# Antibody Fv variants against a DinI family protein

A tryptophan on a helix, touched by both antibody chains, is the most distinctive residue of this site on a DinI family protein from Enterobacterales. Every structure and binding effect described here is computed, not measured.

Target sequence: MRVEVLFDKQAKVSQPVMAALANELQKKISPQFPNARFRVASSSSTLLQVTGTKDETEYQSIQSIIQEIWEDDSWVPVN

Starting Fv: VH: QVQLVQSGAEVKKPGASVKVSCKASGYTVTDYPMHWVRQAPGQGLEWMGYIIPDDGDANYHQNFKDRVTMTRDTSISTAYMELSRLRSDDTAVYYCARGATEKPDFGTMAPWGQGTTVTVSS VL: DIVMSQSPSSLSASVGDRVTITCKSSQSFSGERGVLVPIAWYQQKPGKSPKLLIYWAVFRLSGVPDRFSGSGSGTDFTLTISSLQPEDFATYYCQQGNGGVTFGQGTKLEIK

A model of the two together, with the target as the first chain:
Amino acid sequence: MRVEVLFDKQAKVSQPVMAALANELQKKISPQFPNARFRVASSSSTLLQVTGTKDETEYQSIQSIIQEIWEDDSWVPVN
Amino acid sequence: QVQLVQSGAEVKKPGASVKVSCKASGYTVTDYPMHWVRQAPGQGLEWMGYIIPDDGDANYHQNFKDRVTMTRDTSISTAYMELSRLRSDDTAVYYCARGATEKPDFGTMAPWGQGTTVTVSS
Amino acid sequence: DIVMSQSPSSLSASVGDRVTITCKSSQSFSGERGVLVPIAWYQQKPGKSPKLLIYWAVFRLSGVPDRFSGSGSGTDFTLTISSLQPEDFATYYCQQGNGGVTFGQGTKLEIK
């Protein structure tokens, strides 16, 4: 299973924020999915991709965790 | 609770400038981008750009980049949008809106200020 | 700019109806399974500022009633209200956030 988050370069997402997101994804997802791989990077487009899930139930579980990360500000680094 | 409170209504003549303020409370203002969006009477929403309050870096929509300046004063948690060389078609409600997070959904805005009506008439 | 085209421009419906509002983008976002794209939906009532409902095309923001749902991929995105309530009569906007921000023209939802 892979979770990949790409940011359009025009969004100007800082490297510390990208690193913190990768760490939070790993922290929240790896306990249930220990073989998951995570990538957060700049690109020409903004998207979030989840691949290699076993079934629709597993995909929905991952989506719920990702939404929880997006709605929780506690992991976002301060400058 | 997170709040954005904007300055009061403005009446301007063509050729003038307007500067709208947006005071933030209930969160650390340097952690989130501040967007500016306007809405002409009876029309839809038009994105003008954003500022990163931490360093003052701004990204302006092409239609406004020659006339708009976005600034902030972090000591009073306030963002500003200044639009110069005003025209009658700049009559609109101007909103500030916090990026919902520094997180990777940067187009997403919550919360929004109450809006500032700017009227440009001769 | 990516142009976002909403349809219909206005819609009359009754309390309890199921409503869909569509938004088409001028550029294709990924249609691959498992890909989330930076599409949002907002509600705006007269004299009020917009309120975020949906982000990443499909995520309902905490506190938004579960009758609101988002879907779509590629160029076609929809907002669905499964059973209209009196407080849902408003104007709805889609929005893309890929590098810049563009709003759709809006869809006015009126009581029949």
């Amino acid at each position: 299973m892979r979770v990949e988050v790409l940011f359009d370069k025009q969004a100007k997402v800082s490297q510390p924020v990208m690193a913190a997101l990768a760490n939070e994804l790993q922290k929240k997802i790896s306990p249930q999915f220990p073989n998951a791989r995570f990538r957060v990077a700049s690109s020409s487009s903004t998207l979030l991709q989840v691949t290699g899930t076993k079934d629709e139930t597993e995909y929905q579980s991952i989506q719920s965790i990702i939404q929880e990360i997006w709605e929780d500000d506690s992991w976002v680094p301060v400058n | 609770q997170v709040q954005l409170v904007q300055s009061g209504a403005e009446v301007k003549k063509p050729g003038a400038s307007v500067k709208v303020s947006c005071k933030a409370s209930g969160y650390t203002v340097t952690d989130y981008p501040m967007h500016w969006v306007r809405q002409a009477p009876g029309q839809g929403l038009e994105w003008m750009g954003y500022i990163i309050p931490d360093d003052g870096d701004a990204n302006y929509h092409q239609n406004f980049k020659d006339r708009v300046t976005m600034t902030r004063d972090t000591s009073i948690s306030t963002a500003y949008m200044e639009l110069s060389r005003l025209r009658s078609d700049d009559t609109a409600v101007y909103y500030c809106a916090r990026g919902a997070t520094e997180k990777p959904d940067f187009g997403t805005m919550a919360p929004w200020g109450q809006g500032t009506t700017v009227t440009v008439s001769s | 700019d990516i142009v976002m085209s909403q349809s219909p421009s206005s819609l009359s419906a009754s309390v309890g109806d199921r409503v869909t509002i569509t938004c088409k983008s001028s550029q294709s976002f990924s249609g691959e399974r498992g890909v989330l794209v930076p599409i949002a939906w907002y509600q705006q009532k007269p004299g009020k500022s917009p309120k975020l409902l949906i982000y990443w095309a499909v995520f309902r923001l905490s506190g938004v009633p579960d009758r609101f749902s988002g879907s779509g991929s590629g160029t076609d995105f929809t907002l669905t209200i499964s059973s209209l309530q009196p407080e849902d009569f408003a104007t709805y906007y889609c929005q893309q956030g890929n590098g810049g921000v563009t709003f759709g023209q809006g869809t006015k939802l009126e009581i029949k």

Numbering runs sequentially along each chain. Binder residues are marked heavy or light, and unmarked residues belong to the target. Each variant is made from, and compared with, the template, meaning the best design so far.

## 1. Light V35I

Light V35I, in CDR-L1, ranks worse. The valine rests against L47 and Q49 on a target strand. Isoleucine adds only a methylene, so space may be tight, but the variant cannot be placed reliably enough to check.

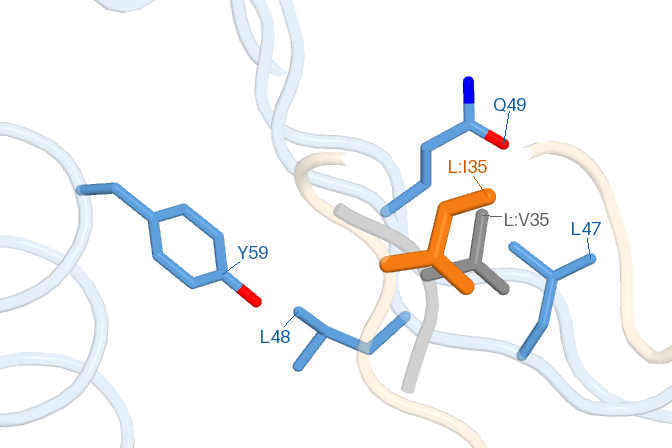
Light V35I near L47, L48, Q49 and Y59, with the old side chain gray, the new one orange and target residues blue. The close-ups each come from a single predicted structure, whose polar contacts are dashed; some don't hold up in repeat predictions, and the text doesn't count them.

## 2. Heavy Y32K/light Y55T

Predicted affinity falls with heavy Y32K/light Y55T. In the template, heavy Y32 of CDR-H1 hydrogen-bonds to D73, while the framework residue light Y55 lies against W70 and E71 and hydrogen-bonds to E71. The new complex is too uncertain to interpret, and either change could be responsible.

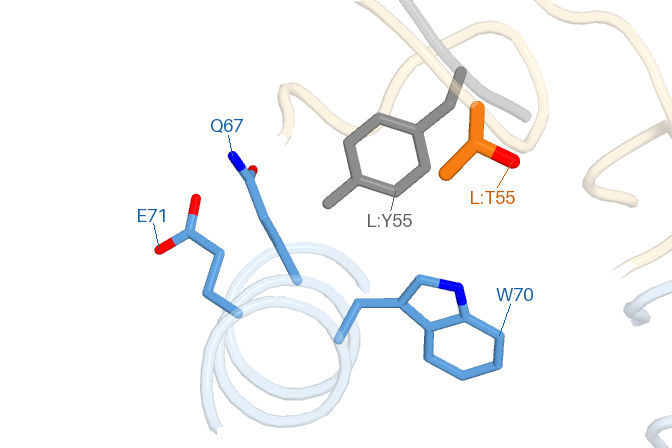
Light Y55T beside Q67, W70 and E71.

## 3. Light Y55D/L61I

Light Y55D/L61I is a poorer predicted binder. Aspartate removes the ring that meets W70 and would put a negative charge near E71, whereas light L61, in CDR-L2, only grazes E71. That makes the aspartate the likelier cause, though no dependable structure confirms it.

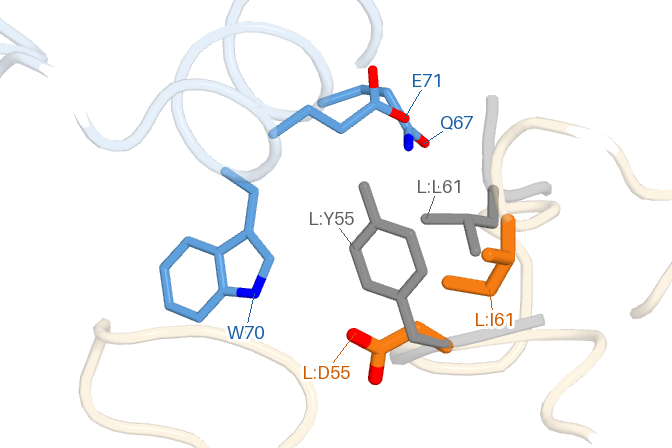
Light Y55D/L61I with Q67, W70 and E71.

## 4. Light Y55F

Light Y55F comes out far behind in the prediction. Phenylalanine keeps the ring but lacks the hydroxyl that bonds to E71. That bond may matter, since threonine and aspartate are also unlikely to reproduce it. With no trustworthy pose, it is unclear why this subtler change costs more.

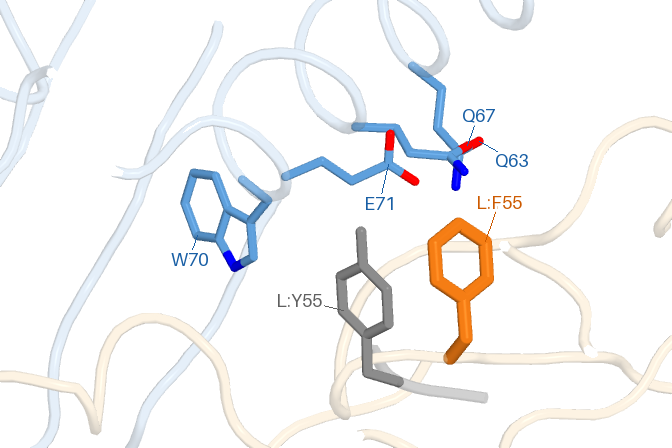
Light Y55F near Q63, Q67, W70 and E71.

## 5. Heavy F106I/light G34F

Heavy F106I/light G34F ranks far better and becomes the template. In CDR-L1, light F34 keeps the glycine's backbone hydrogen bond with V50 and lays its ring against V50, T53, K54, E56 and Y59. In CDR-H3, heavy I106 meets W70, whereas the phenylalanine lay on A11 and V13. Nearby, heavy K103 loses its W70 contact, its bond to the D72 backbone and its salt bridge with D73.

The surface buried by the new ring plausibly outweighs those losses, but neither change is tested alone.

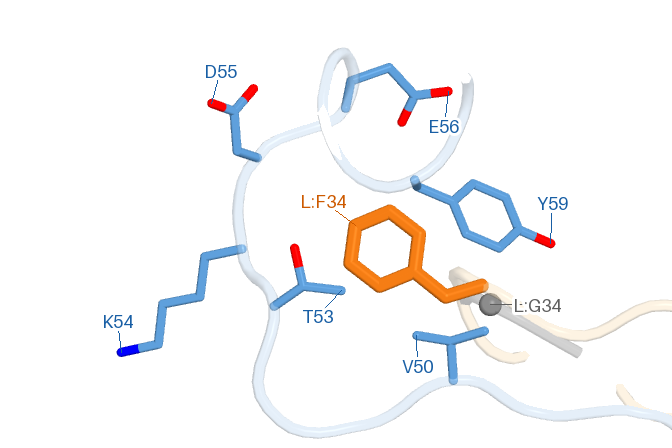
Light G34F among V50, T53, K54, D55, E56 and Y59.

## 6. Light F34G/V35P

With light F34G/V35P, predicted affinity falls steeply. The restored glycine holds no lasting contact, even with V50. Proline still touches Q49 but loses the valine's L47 contact and backbone bond to Y59. Removing the ring and constraining the backbone may both loosen this loop.

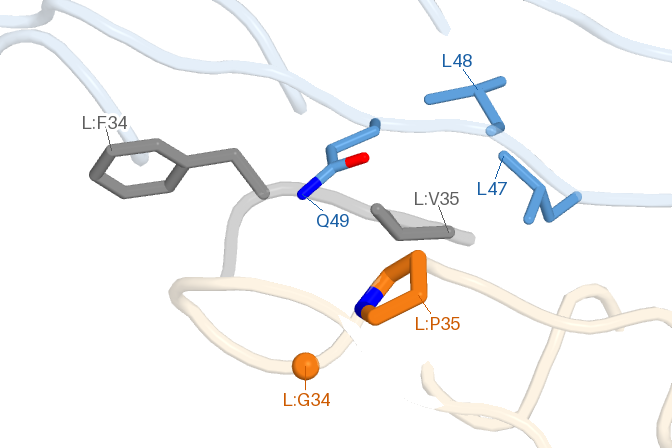
Light F34G/V35P near L47, L48 and Q49, with the old binder overlaid on the new pose.

## 7. Light G99L

Light G99L, in CDR-L3, is expected to hurt greatly. Glycine just brushes D8 and Q10, and leucine settles against Q10. These contacts do not explain the drop; the loop may need glycine's small size or flexibility.

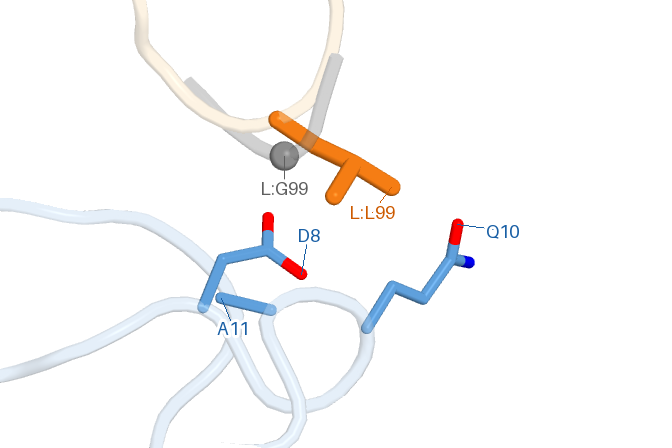
Light G99L beside D8, Q10 and A11.

## 8. Heavy P104I

Heavy P104I comes out ahead in the prediction and is carried forward. The CDR-H3 proline touches F7, V13, V17 and W70, while isoleucine touches F7, V17 and W75. Heavy K103 also gains a hydrogen bond to the P77 backbone. A branched side chain on a freer backbone may fit this hydrophobic patch better.

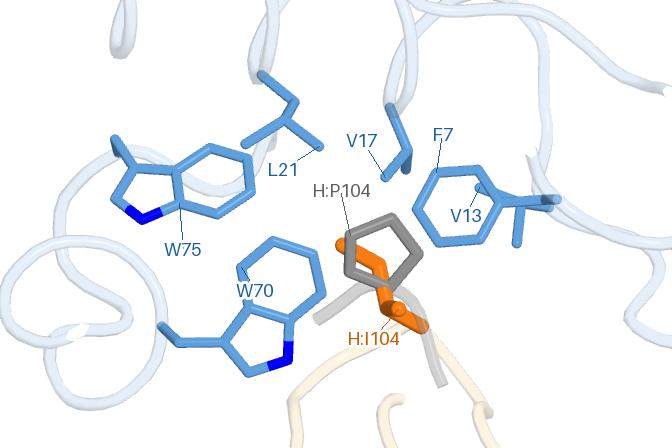
Heavy P104I among F7, V13, V17, L21, W70 and W75.

## 9. Light F59M

Light F59M ranks about the same, so the template stands. Methionine covers the same helical residues as the CDR-L2 phenylalanine, Q63, I66 and Q67, suggesting that nonpolar bulk suffices. CDR-L1 loses contacts with Q49, T53 and Y59 at no evident net cost.

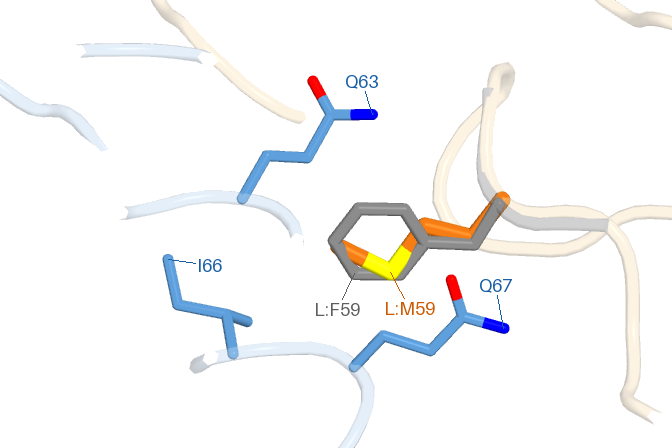
Light F59M against Q63, I66 and Q67.

## 10. Heavy E102K

Predicted affinity rises with heavy E102K, which joins the template. Both side chains lie against D73 and V76, but the CDR-H3 glutamate holds its negative charge close to that of D73. Relief of this repulsion is the likely benefit, as no new salt bridge appears. Light F34 also regains contact with K54.

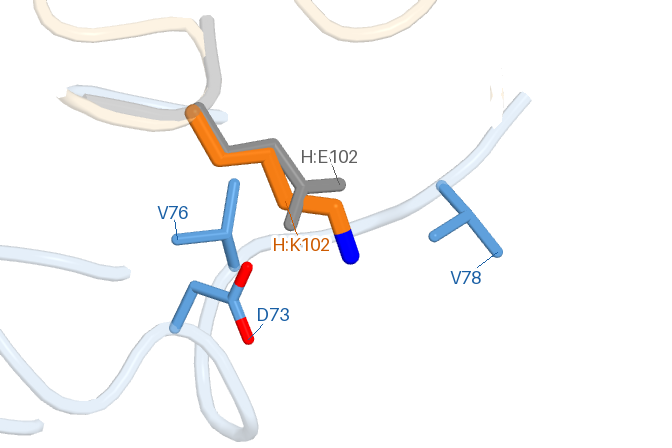
Heavy E102K near D73, V76 and V78.

## 11. Heavy I104V

Heavy I104V leaves predicted affinity about level, and isoleucine stays. In the current template it contacts F7, W70 and W75, and valine reaches the same residues. Either branched side chain seems adequate for this aromatic cluster.

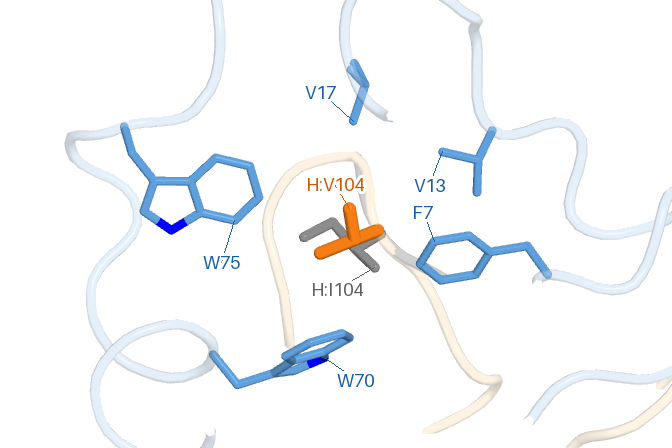
Heavy I104V with F7, V13, V17, W70 and W75.

## 12. Light L36R

Light L36R, in CDR-L1, ranks worse. Arginine preserves the leucine's packing and backbone bond with L48, leans on Y59 and hydrogen-bonds to Y59 and Q63. CDR-H3 gains contacts with V17 and W70, but light F34 loses its packing against V50 and T53, and heavy I52 leaves K12. Those losses, or the cost of partly burying a charge, may outweigh the added bonds.

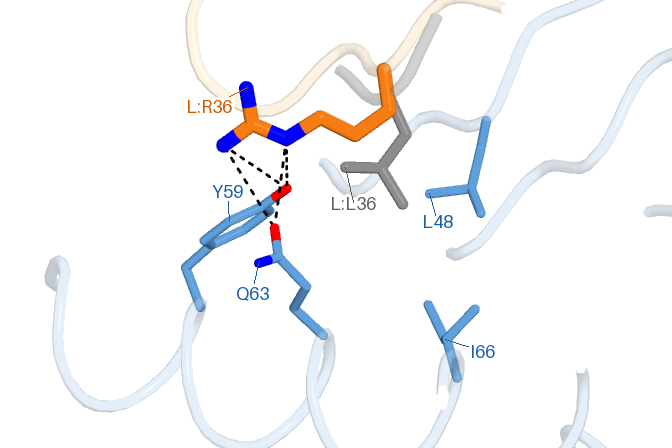
Light L36R beside L48, Y59, Q63 and I66.

## 13. Heavy T101S

Heavy T101S is expected to make little difference and is not kept. The CDR-H3 threonine rests on W70, which serine hardly reaches. The methyl group's contact therefore appears to contribute little.

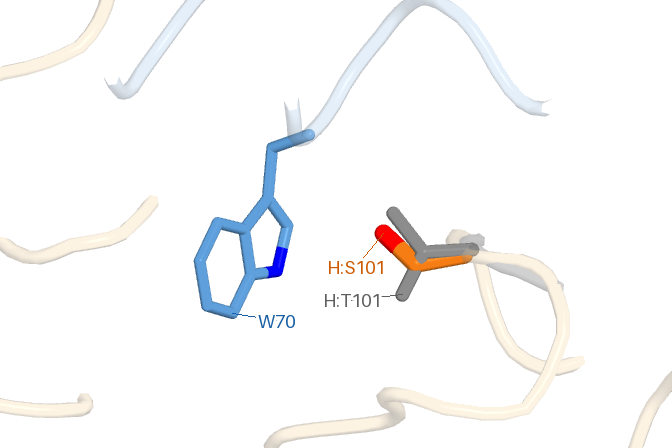
Heavy T101S next to W70.

## 14. Light R60Y

Light R60Y is a far poorer predicted binder. This CDR-L2 position bonds to Q67 through its backbone with either side chain. Elsewhere, heavy I52 parts from K12, heavy I106 from T46 and light F34 from T53. The local contacts offer no explanation, so the effect may be indirect.

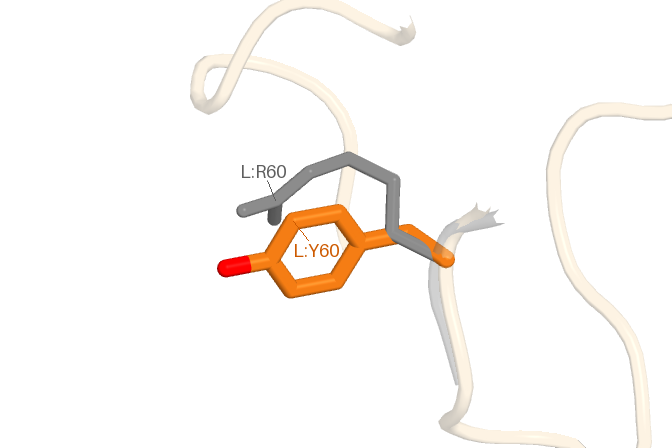
Light R60Y, with no target residue near enough to draw.

## 15. Heavy K103W/light L61Y

Heavy K103W/light L61Y comes out behind in the prediction. Tryptophan keeps the lysine's contacts with V17 and V76 but loses the bond to the P77 backbone. Light Y61 skims E71, much as leucine skims Q67 and E71. Heavy D54 gains contact with N79, while heavy Y50, heavy I52 and heavy I106 lose theirs with Q10, K12 and F7, respectively. The missing P77 bond may contribute, but the changes cannot be separated.

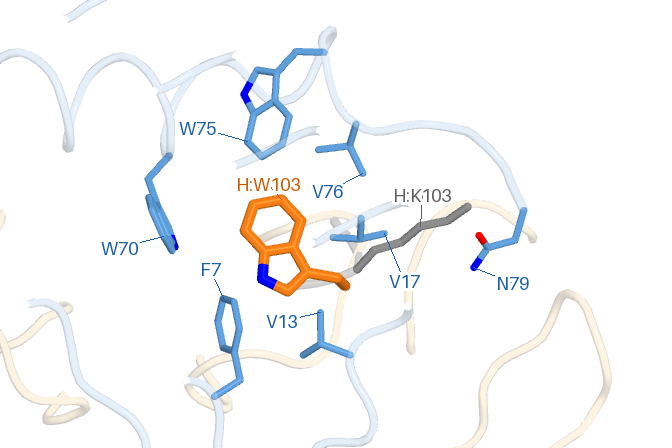
Heavy K103W among F7, V13, V17, W70, W75, V76 and N79.

## 16. Light L61I

Light L61I ranks about level with the template, which is retained. Both side chains only graze the target, and light S62 loses its hydrogen bonds to E71 without a clear penalty. This supports light Y55D as the cause of the decline in variant 3, although the template then was different.

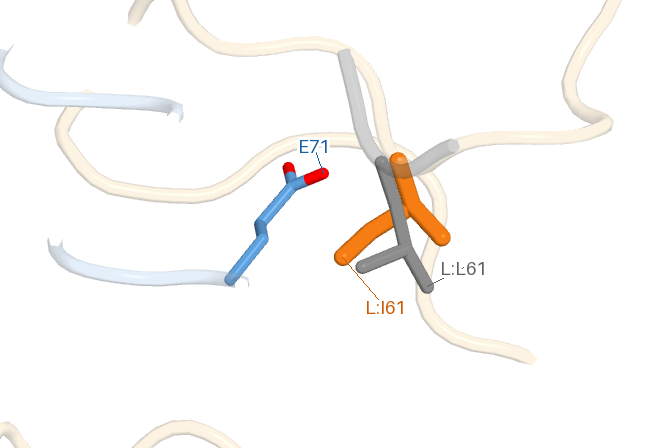
Light L61I near E71.

## The best design and what the target wants

The best design is variant 10, carrying heavy E102K/P104I/F106I and light G34F. It ranks far better than the start, and its interface is predicted with confidence.

Final Fv: VH: QVQLVQSGAEVKKPGASVKVSCKASGYTVTDYPMHWVRQAPGQGLEWMGYIIPDDGDANYHQNFKDRVTMTRDTSISTAYMELSRLRSDDTAVYYCARGATKKIDIGTMAPWGQGTTVTVSS VL: DIVMSQSPSSLSASVGDRVTITCKSSQSFSGERFVLVPIAWYQQKPGKSPKLLIYWAVFRLSGVPDRFSGSGSGTDFTLTISSLQPEDFATYYCQQGNGGVTFGQGTKLEIK

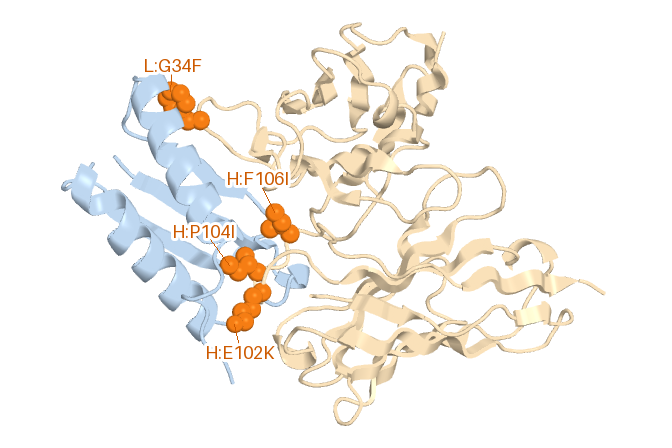
The whole final complex, with the target pale blue, the binder pale orange and side chains that differ from the start as orange spheres.

Along the target strand, the predictions favor backbone pairing of light positions 34 and 36 with V50 and L48. The preferred loop has valine at light 35, leucine at light 36 and an aromatic ring at light 34 reaching toward Y59. That ring shares its credit with isoleucine at heavy 106.

Around F7, W70 and W75, they favor isoleucine or valine at heavy 104. Beside the acidic D73, lysine at heavy 102 is preferred to glutamate. Light 55 is best left as tyrosine, with its ring on W70 and a hydrogen bond to E71, while light 59 accepts phenylalanine or methionine. Heavy 101 and light 61 tolerate conservative changes.

The predictions argue against leucine in place of light G99, tyrosine in place of light R60 and arginine at light 36, despite its extra hydrogen bonds. Proline at light 35 and tryptophan at heavy 103 also look unfavorable, with less certainty because each appears only alongside another change.